The target is a DUF982 domain-containing protein from the Rhizobium/Agrobacterium group, and the sequence used here may be one domain of it.

Target sequence: MTELWEYPVEIEGAAGGLKCIRNSREAVASLTIDFPKGGSEAGKARKICLRAVSGVVAGDSAAAAYRVAARSAGILRE

The site is a mostly helical surface where nonpolar side chains lie among charged ones. The binder is a 69-residue miniprotein that meets it with its second and third helices.

Starting binder: MDIDIFYIIFRLFKGNNPEFAEEFEEDFIEVVREIREEGDGDDGDERIEKFIIEFIEIFKLILKELKNQ

Here is the predicted structure of the unmutated complex.
Amino acid sequence: MTELWEYPVEIEGAAGGLKCIRNSREAVASLTIDFPKGGSEAGKARKICLRAVSGVVAGDSAAAAYRVAARSAGILRE
Amino acid sequence: MDIDIFYIIFRLFKGNNPEFAEEFEEDFIEVVREIREEGDGDDGDERIEKFIIEFIEIFKLILKELKNQ
């Protein structure tokens, strides 16, 4: 079971409108769907989020990486 | 756990989303290798099985969202 993030991340989803990303599983899916251009920060976040899904990395570390990627992509809602 | 199950599922996913399937494959294989390096035989196999289940759940989320777009 993927660990819930202490502080979920809100973004502008690809379909338009707010999405709340609450764990590393949702983050990997979002990195695929909501990041069509990809980029280096999204790639780094995907690797960390997959490691969190596998239990190798803490979920909150994945949340931090995902937030950086979302900010870099210009979709982060603060 | 048999990594061949992963390739069967991944092949189904590639049929609908070929361009980002390669990025997932590379990242998935890297994580499986890391699990094997950290665990012993039985513990590593159990963690790999759980990871594959999680990967399937991720595919389901992606397909659901793509269908709604």

At the outset, binder helix 3 lays F51, I58, L61 and I62 across target residues that include V28, A29, I33, L50 and V53. Helix 2 adds two phenylalanines and turns several acidic side chains toward target R46 and R51. Every structure and binding outcome described here is predicted by computation, and none has been measured. Each mutant is compared with the parent sequence, meaning the best design up to that point.

## Mutant 1: E65M

E65M, in helix 3, leaves predicted affinity about level. The glutamate forms a salt bridge with target K19 but also sits near the like charge of target D34. Methionine gives up both interactions, keeps contact with target I33 and adds A29, so the losses and gains may cancel. The parent sequence keeps E65.

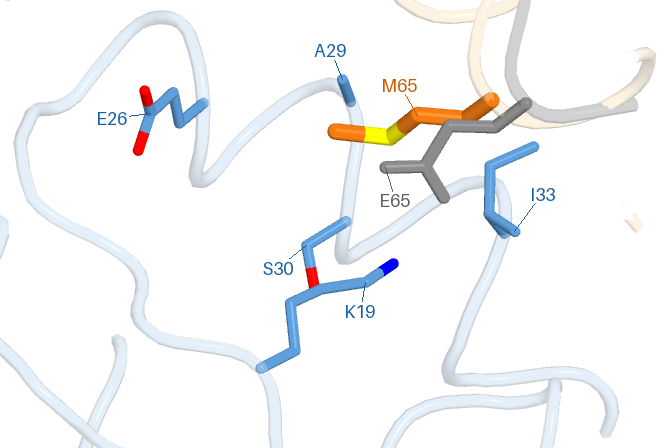
E65M, with the old side chain in gray, the new one in orange, and target K19, E26, A29, S30 and I33 in blue. The close-ups each come from a single predicted structure, whose polar contacts are dashed; the text counts only contacts that most of the models share.

## Mutant 2: I62D

With I62D, predicted affinity falls. The helix 3 isoleucine rests against target A29, T32 and I33, whereas aspartate finds no lasting partner, and neighboring binder L61 loses target R25 and E26. A short, charged side chain probably suits this largely nonpolar patch poorly.

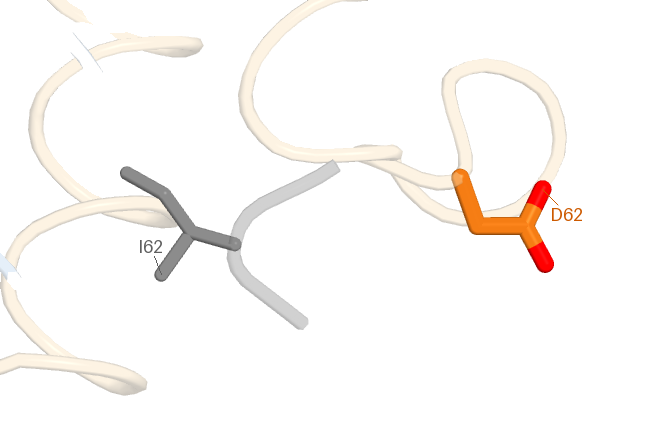
I62D, with the old binder overlaid on the new pose and no target residue near enough to draw.

## Mutant 3: F20S

F20S makes little difference to predicted affinity. Serine loses the contact that this helix 2 phenylalanine makes with target T32, but binder F13 now reaches the same threonine. One ring may be standing in for the other. The substitution is not kept.

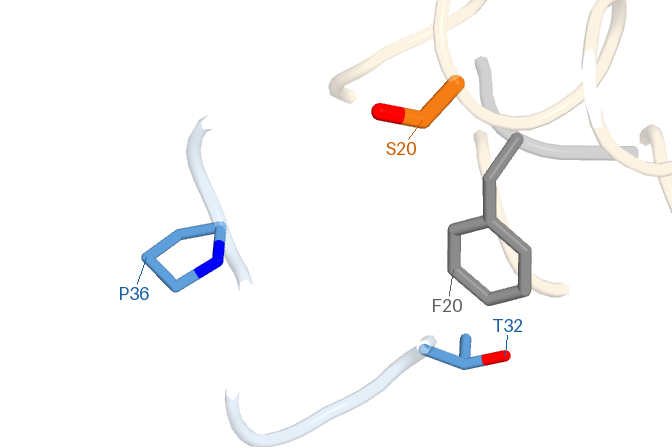
F20S beside target T32 and P36.

## Mutant 4: V31Y + R47W

For V31Y + R47W, predicted affinity falls. In helix 2, position 31 trades valine's contact with target L50 for tyrosine's with R51 and S54, including a hydrogen bond to the serine. In helix 3, tryptophan settles against target S54 and V56, which the arginine only grazes. Binder F24, D27 and E34 each lose a contact, so the bulky rings may disturb the seating of helix 2, though neither can be blamed alone.

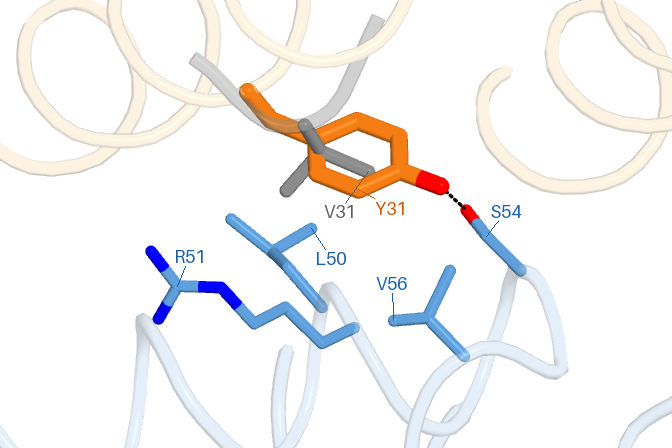
V31Y with target L50, R51, S54 and V56.

## Mutant 5: E26R + V31E

E26R + V31E, both in helix 2, raises predicted affinity and becomes the parent sequence. Where valine touches target L50, glutamate lies against R51, forms a salt bridge with it and hydrogen-bonds to S54. Binder E38 also gains a salt bridge to that arginine. Position 26 has no stable target contact before or after, which makes the new acid near target R51 the likelier cause, although the pair does not separate the two effects.

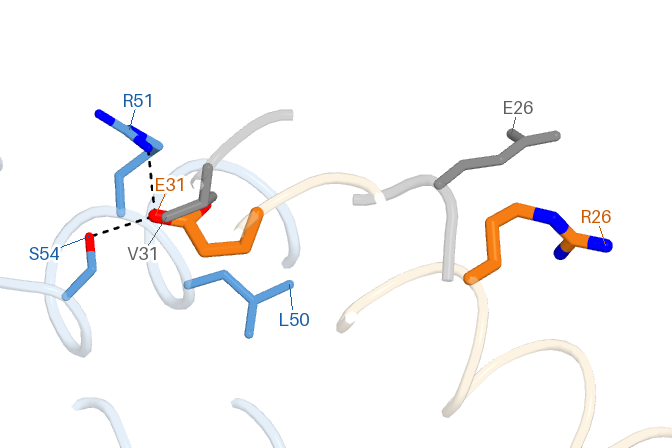
V31E and E26R, shown with target L50, R51 and S54.

## Mutant 6: E31Y

E31Y lowers predicted affinity. Tyrosine still touches target R51 and hydrogen-bonds to S54, but it cannot form the salt bridge, and the one from binder E38 disappears too. Because binder R26 is unchanged, this comparison isolates position 31 and suggests that its negative charge offers something a hydrogen bond and a broad ring cannot replace.

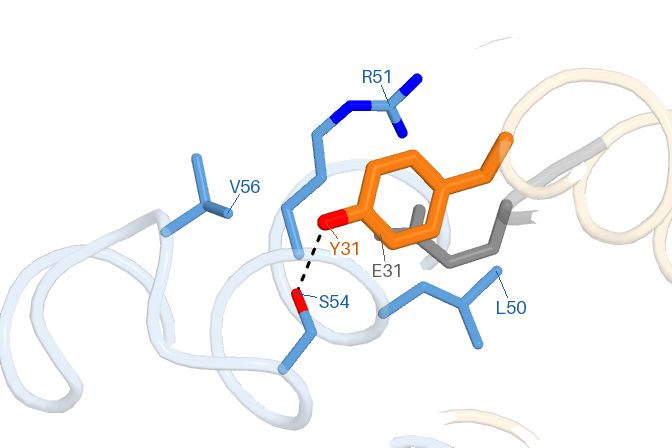
E31Y among target L50, R51, S54 and V56.

## Mutant 7: E65R

When E65R reverses a charge on helix 3, predicted affinity falls. Contact with target I33 survives, but the salt bridge to target K19 gives way to two neighboring positive charges. Since neutral methionine is tolerated here, repulsion is a more plausible explanation than the missing bridge alone.

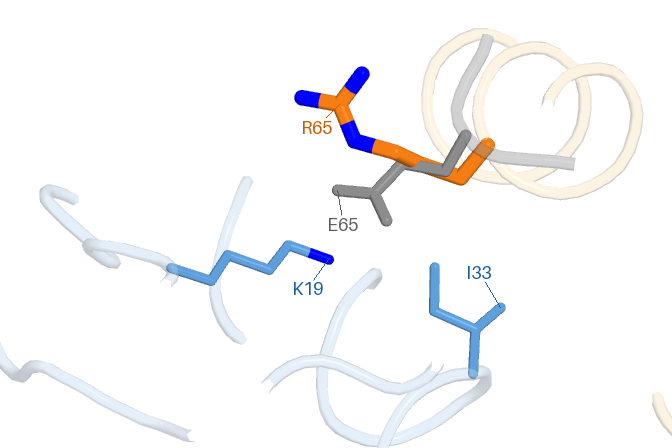
E65R next to target K19 and I33.

## Mutant 8: D27G

With D27G, predicted affinity rises, and the glycine joins R26 and E31 in the parent sequence. The helix 2 aspartate forms a salt bridge with target R46 and touches L50, while glycine hardly reaches either. Binder E23 also loses its bridge to R46. In exchange, binder F24 meets target V28 and binder E34 meets target R51. These contacts do not clearly explain the gain. Removing the side chain may let the helix sit better, or may ease crowding among its many acids.

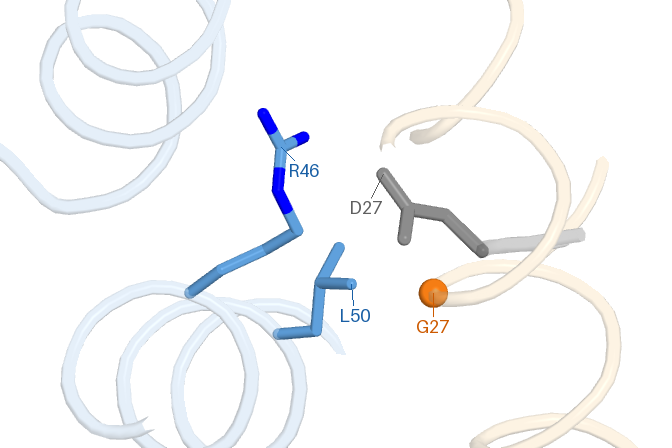
D27G opposite target R46 and L50.

## Mutant 9: Y7E + I62V

Y7E + I62V brings a fall in predicted affinity. Position 7, in helix 1, makes no lasting target contact as either residue. Valine at 62 retains the isoleucine's partners, target A29, T32 and I33, with one carbon fewer. It may fill the patch less well, or losing the tyrosine may affect the binder's own fold; the contacts cannot settle which.

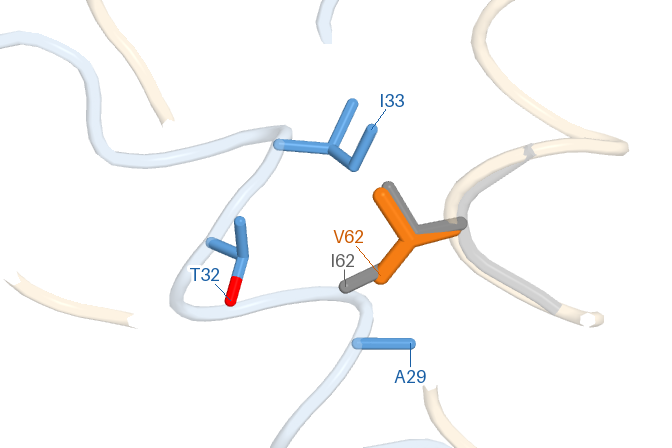
I62V against target A29, T32 and I33.

## Mutant 10: Q69L

After Q69L, predicted affinity is essentially unchanged. The binder's terminal glutamine touches target A15, and leucine extends that contact to A14. Extra nonpolar contact at a presumably mobile chain end seems to be worth little, and Q69 stays.

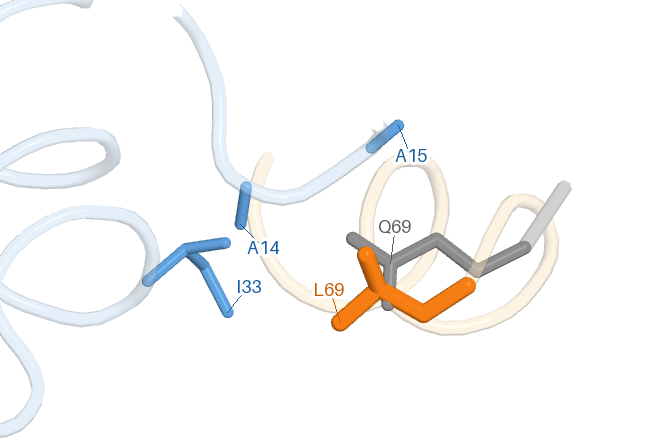
Q69L near target A14, A15 and I33.

## Mutant 11: G27E + I53A

Under G27E + I53A, predicted affinity falls sharply. Like glycine, the helix 2 glutamate only brushes target R46 and L50, and binder position 53 in helix 3 has no steady contact in either form. The interface therefore says little about so large a loss. Returning an acid to position 27 could be costly, as could weaker packing within the binder once its isoleucine is trimmed.

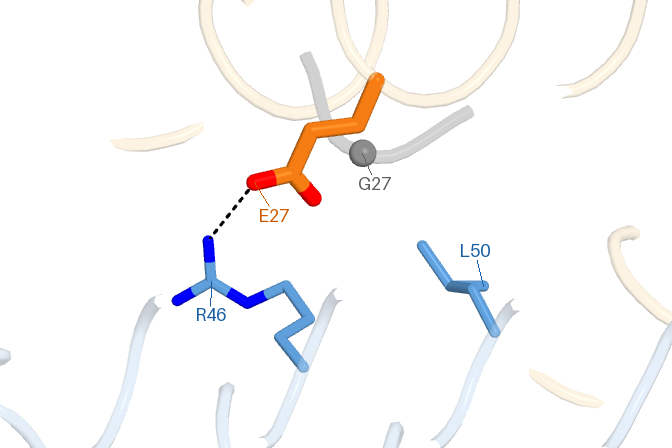
G27E with target R46 and L50.

## Mutant 12: F55M

F55M, in helix 3, lowers predicted affinity. Both side chains touch target L50, so the loss does not come from a change of partner. A rigid aromatic ring may cover the leucine, or support the surrounding binder residues, better than a slim and flexible methionine.

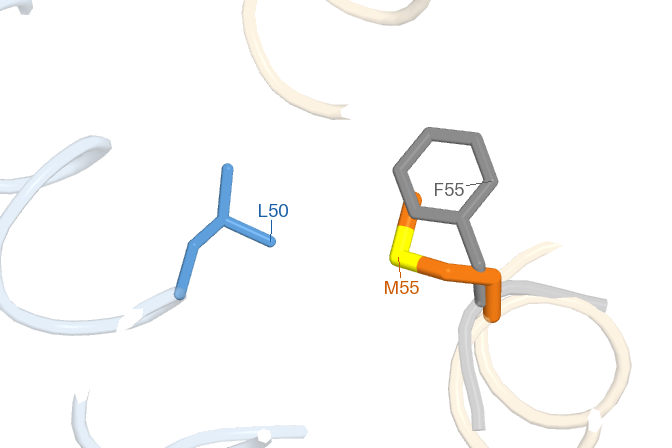
F55M alongside target L50.

## Mutant 13: G27E + V32I

G27E + V32I, both in helix 2, produces a steep fall in predicted affinity. This time the glutamate does lie against target R46 and L50, though without a salt bridge, while binder position 32 stays out of steady contact. Binder E34 even gains bridges to target K47 and R51, so lost contacts are not the explanation. Two large losses sharing G27E cast suspicion on it, but each includes another substitution.

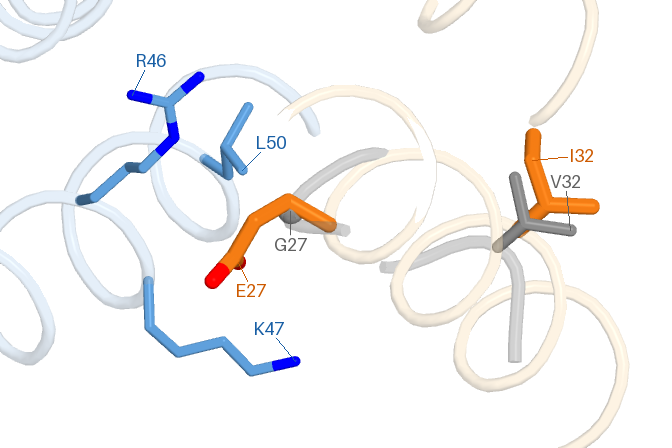
G27E and V32I, shown with target R46, K47 and L50.

## Mutant 14: I58S

With I58S, predicted affinity falls. This isoleucine sits in the middle of helix 3's binding face, spanning target R25, V28, A29 and V53. Serine keeps V28 and hydrogen-bonds to the backbone of R25, but no longer reaches A29 or V53. The new polar bond apparently does not repay the lost nonpolar coverage.

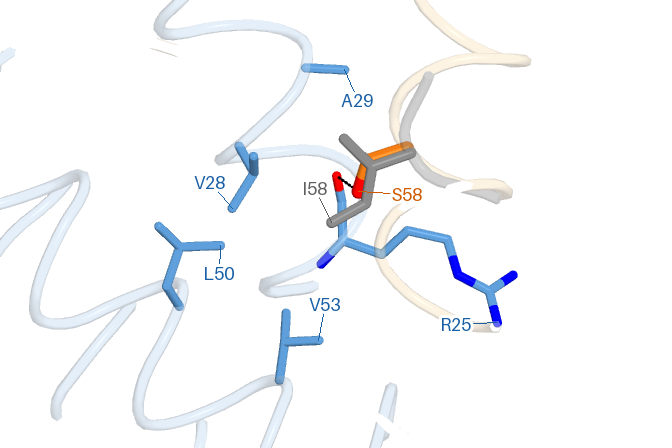
I58S surrounded by target R25, V28, A29, L50 and V53.

## Mutant 15: E38R + E65M

E38R + E65M sends predicted affinity sharply down. On helix 2, arginine replaces the salt bridge to target R51 with a like charge, despite picking up target V56. Binder E31 also loses its bridge to R51, although E34 gains one. Methionine again touches target A29 and I33. E65M alone is neutral in the starting design, which points to the charge reversal as the probable main cause.

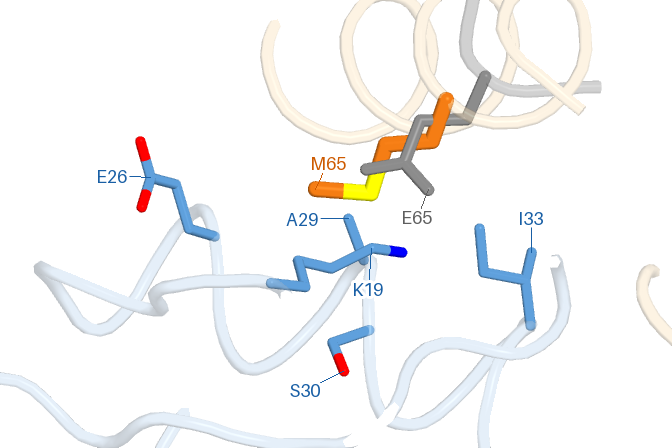
E65M with target K19, E26, A29, S30 and I33.

## Mutant 16: E54D

E54D holds predicted affinity roughly steady. The shorter acid on helix 3 preserves both the salt bridge with target R25 and the contact with target V53, suggesting some latitude in length when the charge is retained. The parent sequence keeps its glutamate.

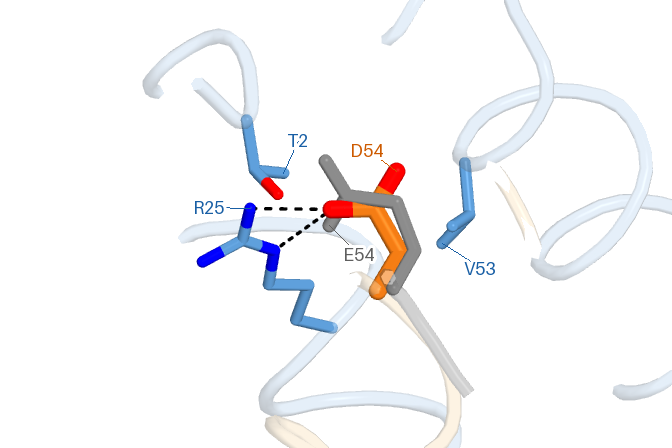
E54D near target T2, R25 and V53.

## Mutant 17: I58Q + L61Y

For I58Q + L61Y, predicted affinity falls a long way, and the binder cannot be placed on the target with confidence. In the parent sequence, these helix 3 residues together cover target R25, E26, V28, A29 and V53. No new contacts can be trusted. A polar amide and a larger ring may fit this close-packed surface badly, but their separate effects are unknown.

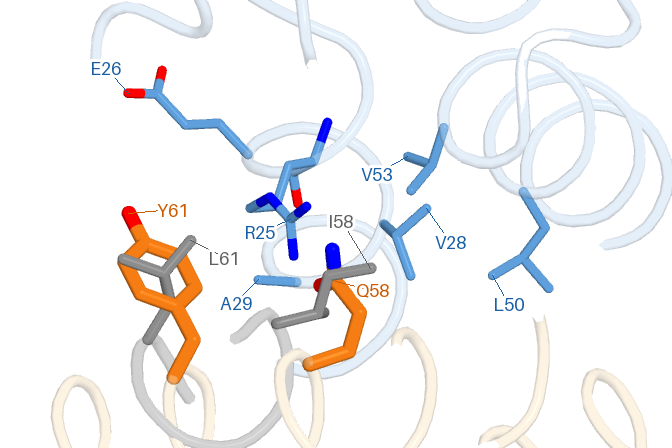
I58Q and L61Y, drawn with target R25, E26, V28, A29, L50 and V53.

## Mutant 18: R47Y + F51Y

R47Y + F51Y, both in helix 3, greatly lowers predicted affinity. Tyrosine at 47 removes a like charge near target R51 but finds no stable contact. Binder F51 covers target L50, V53 and S54, whereas its replacement keeps only L50, and binder E31 loses its hold on S54 as well. The added hydroxyl may displace the ring and disturb its neighbors, though a contribution from R47Y cannot be excluded.

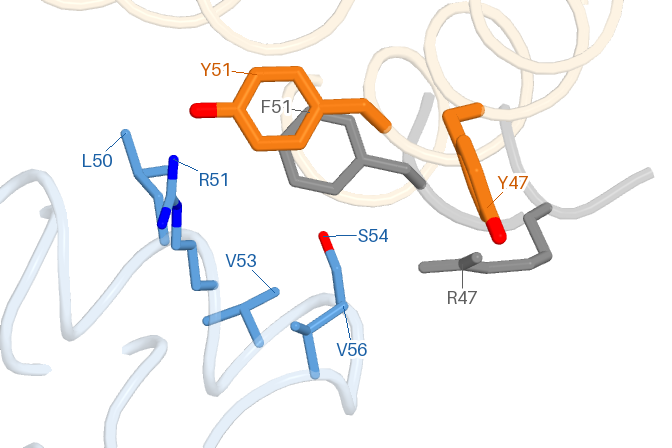
F51Y and R47Y with target L50, R51, V53, S54 and V56.

## Mutant 19: E38N

With E38N, predicted affinity falls steeply. Asparagine loses the salt bridge from helix 2 to target R51 and makes no lasting contact in its place, while binder E34 also slips off that arginine. This single substitution shows that a large predicted loss needs no charge reversal. The glutamate's charge, perhaps together with its reach, appears to matter.

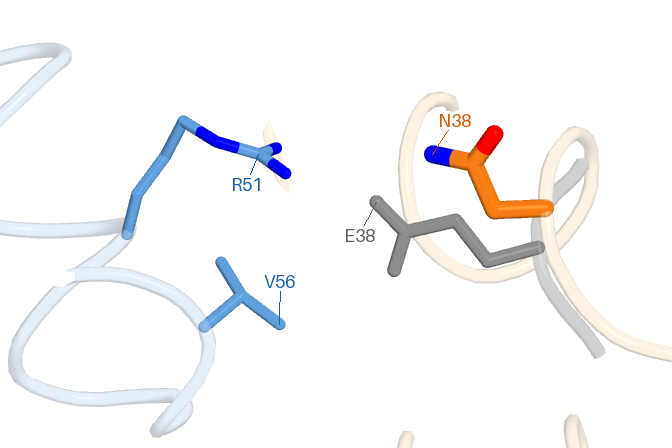
E38N near target R51 and V56.

## The resulting design

The best design is mutant 8, which carries E26R + D27G + V31E relative to the start. Its predicted affinity is far higher than the starting binder's, and its interface is modelled with confidence.

Final binder: MDIDIFYIIFRLFKGNNPEFAEEFERGFIEEVREIREEGDGDDGDERIEKFIIEFIEIFKLILKELKNQ

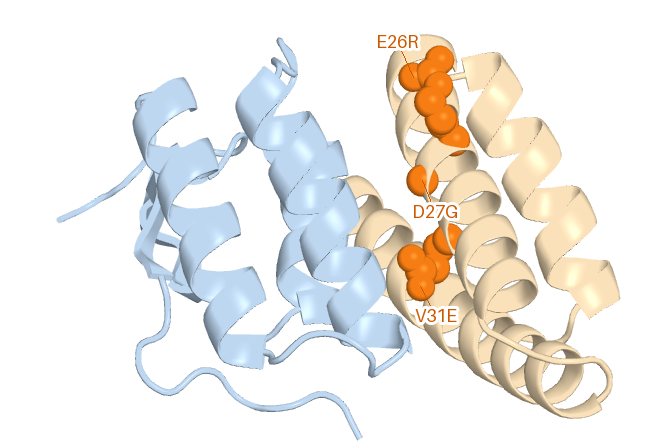
The whole final complex, with the target in pale blue, the binder in pale orange and the side chains that differ from the start as orange spheres.

## What the target wants from a binder

The predictions favor a nonpolar stripe on binder helix 3, with phenylalanines at 51 and 55 over target L50, and aliphatic side chains at 58, 61 and 62 around target A29. Polar replacements at 58 or 62 and methionine at 55 all lower predicted affinity. Beside the stripe, either acid serves at binder position 54 opposite target R25. Position 65 accepts glutamate or methionine, but arginine is disfavored there, next to target K19. Binder positions 20 and 69 each tolerate the one replacement tried.

On helix 2, the predictions favor glutamates at 31 and 38, both paired with target R51, and E31 also hydrogen-bonded to target S54. They prefer glycine to aspartate at 27, and probably to glutamate, despite the nearby target R46. The changes to avoid, on this computed evidence, are removing either of those glutamates, returning an acid to position 27 and making the helix 3 stripe more polar.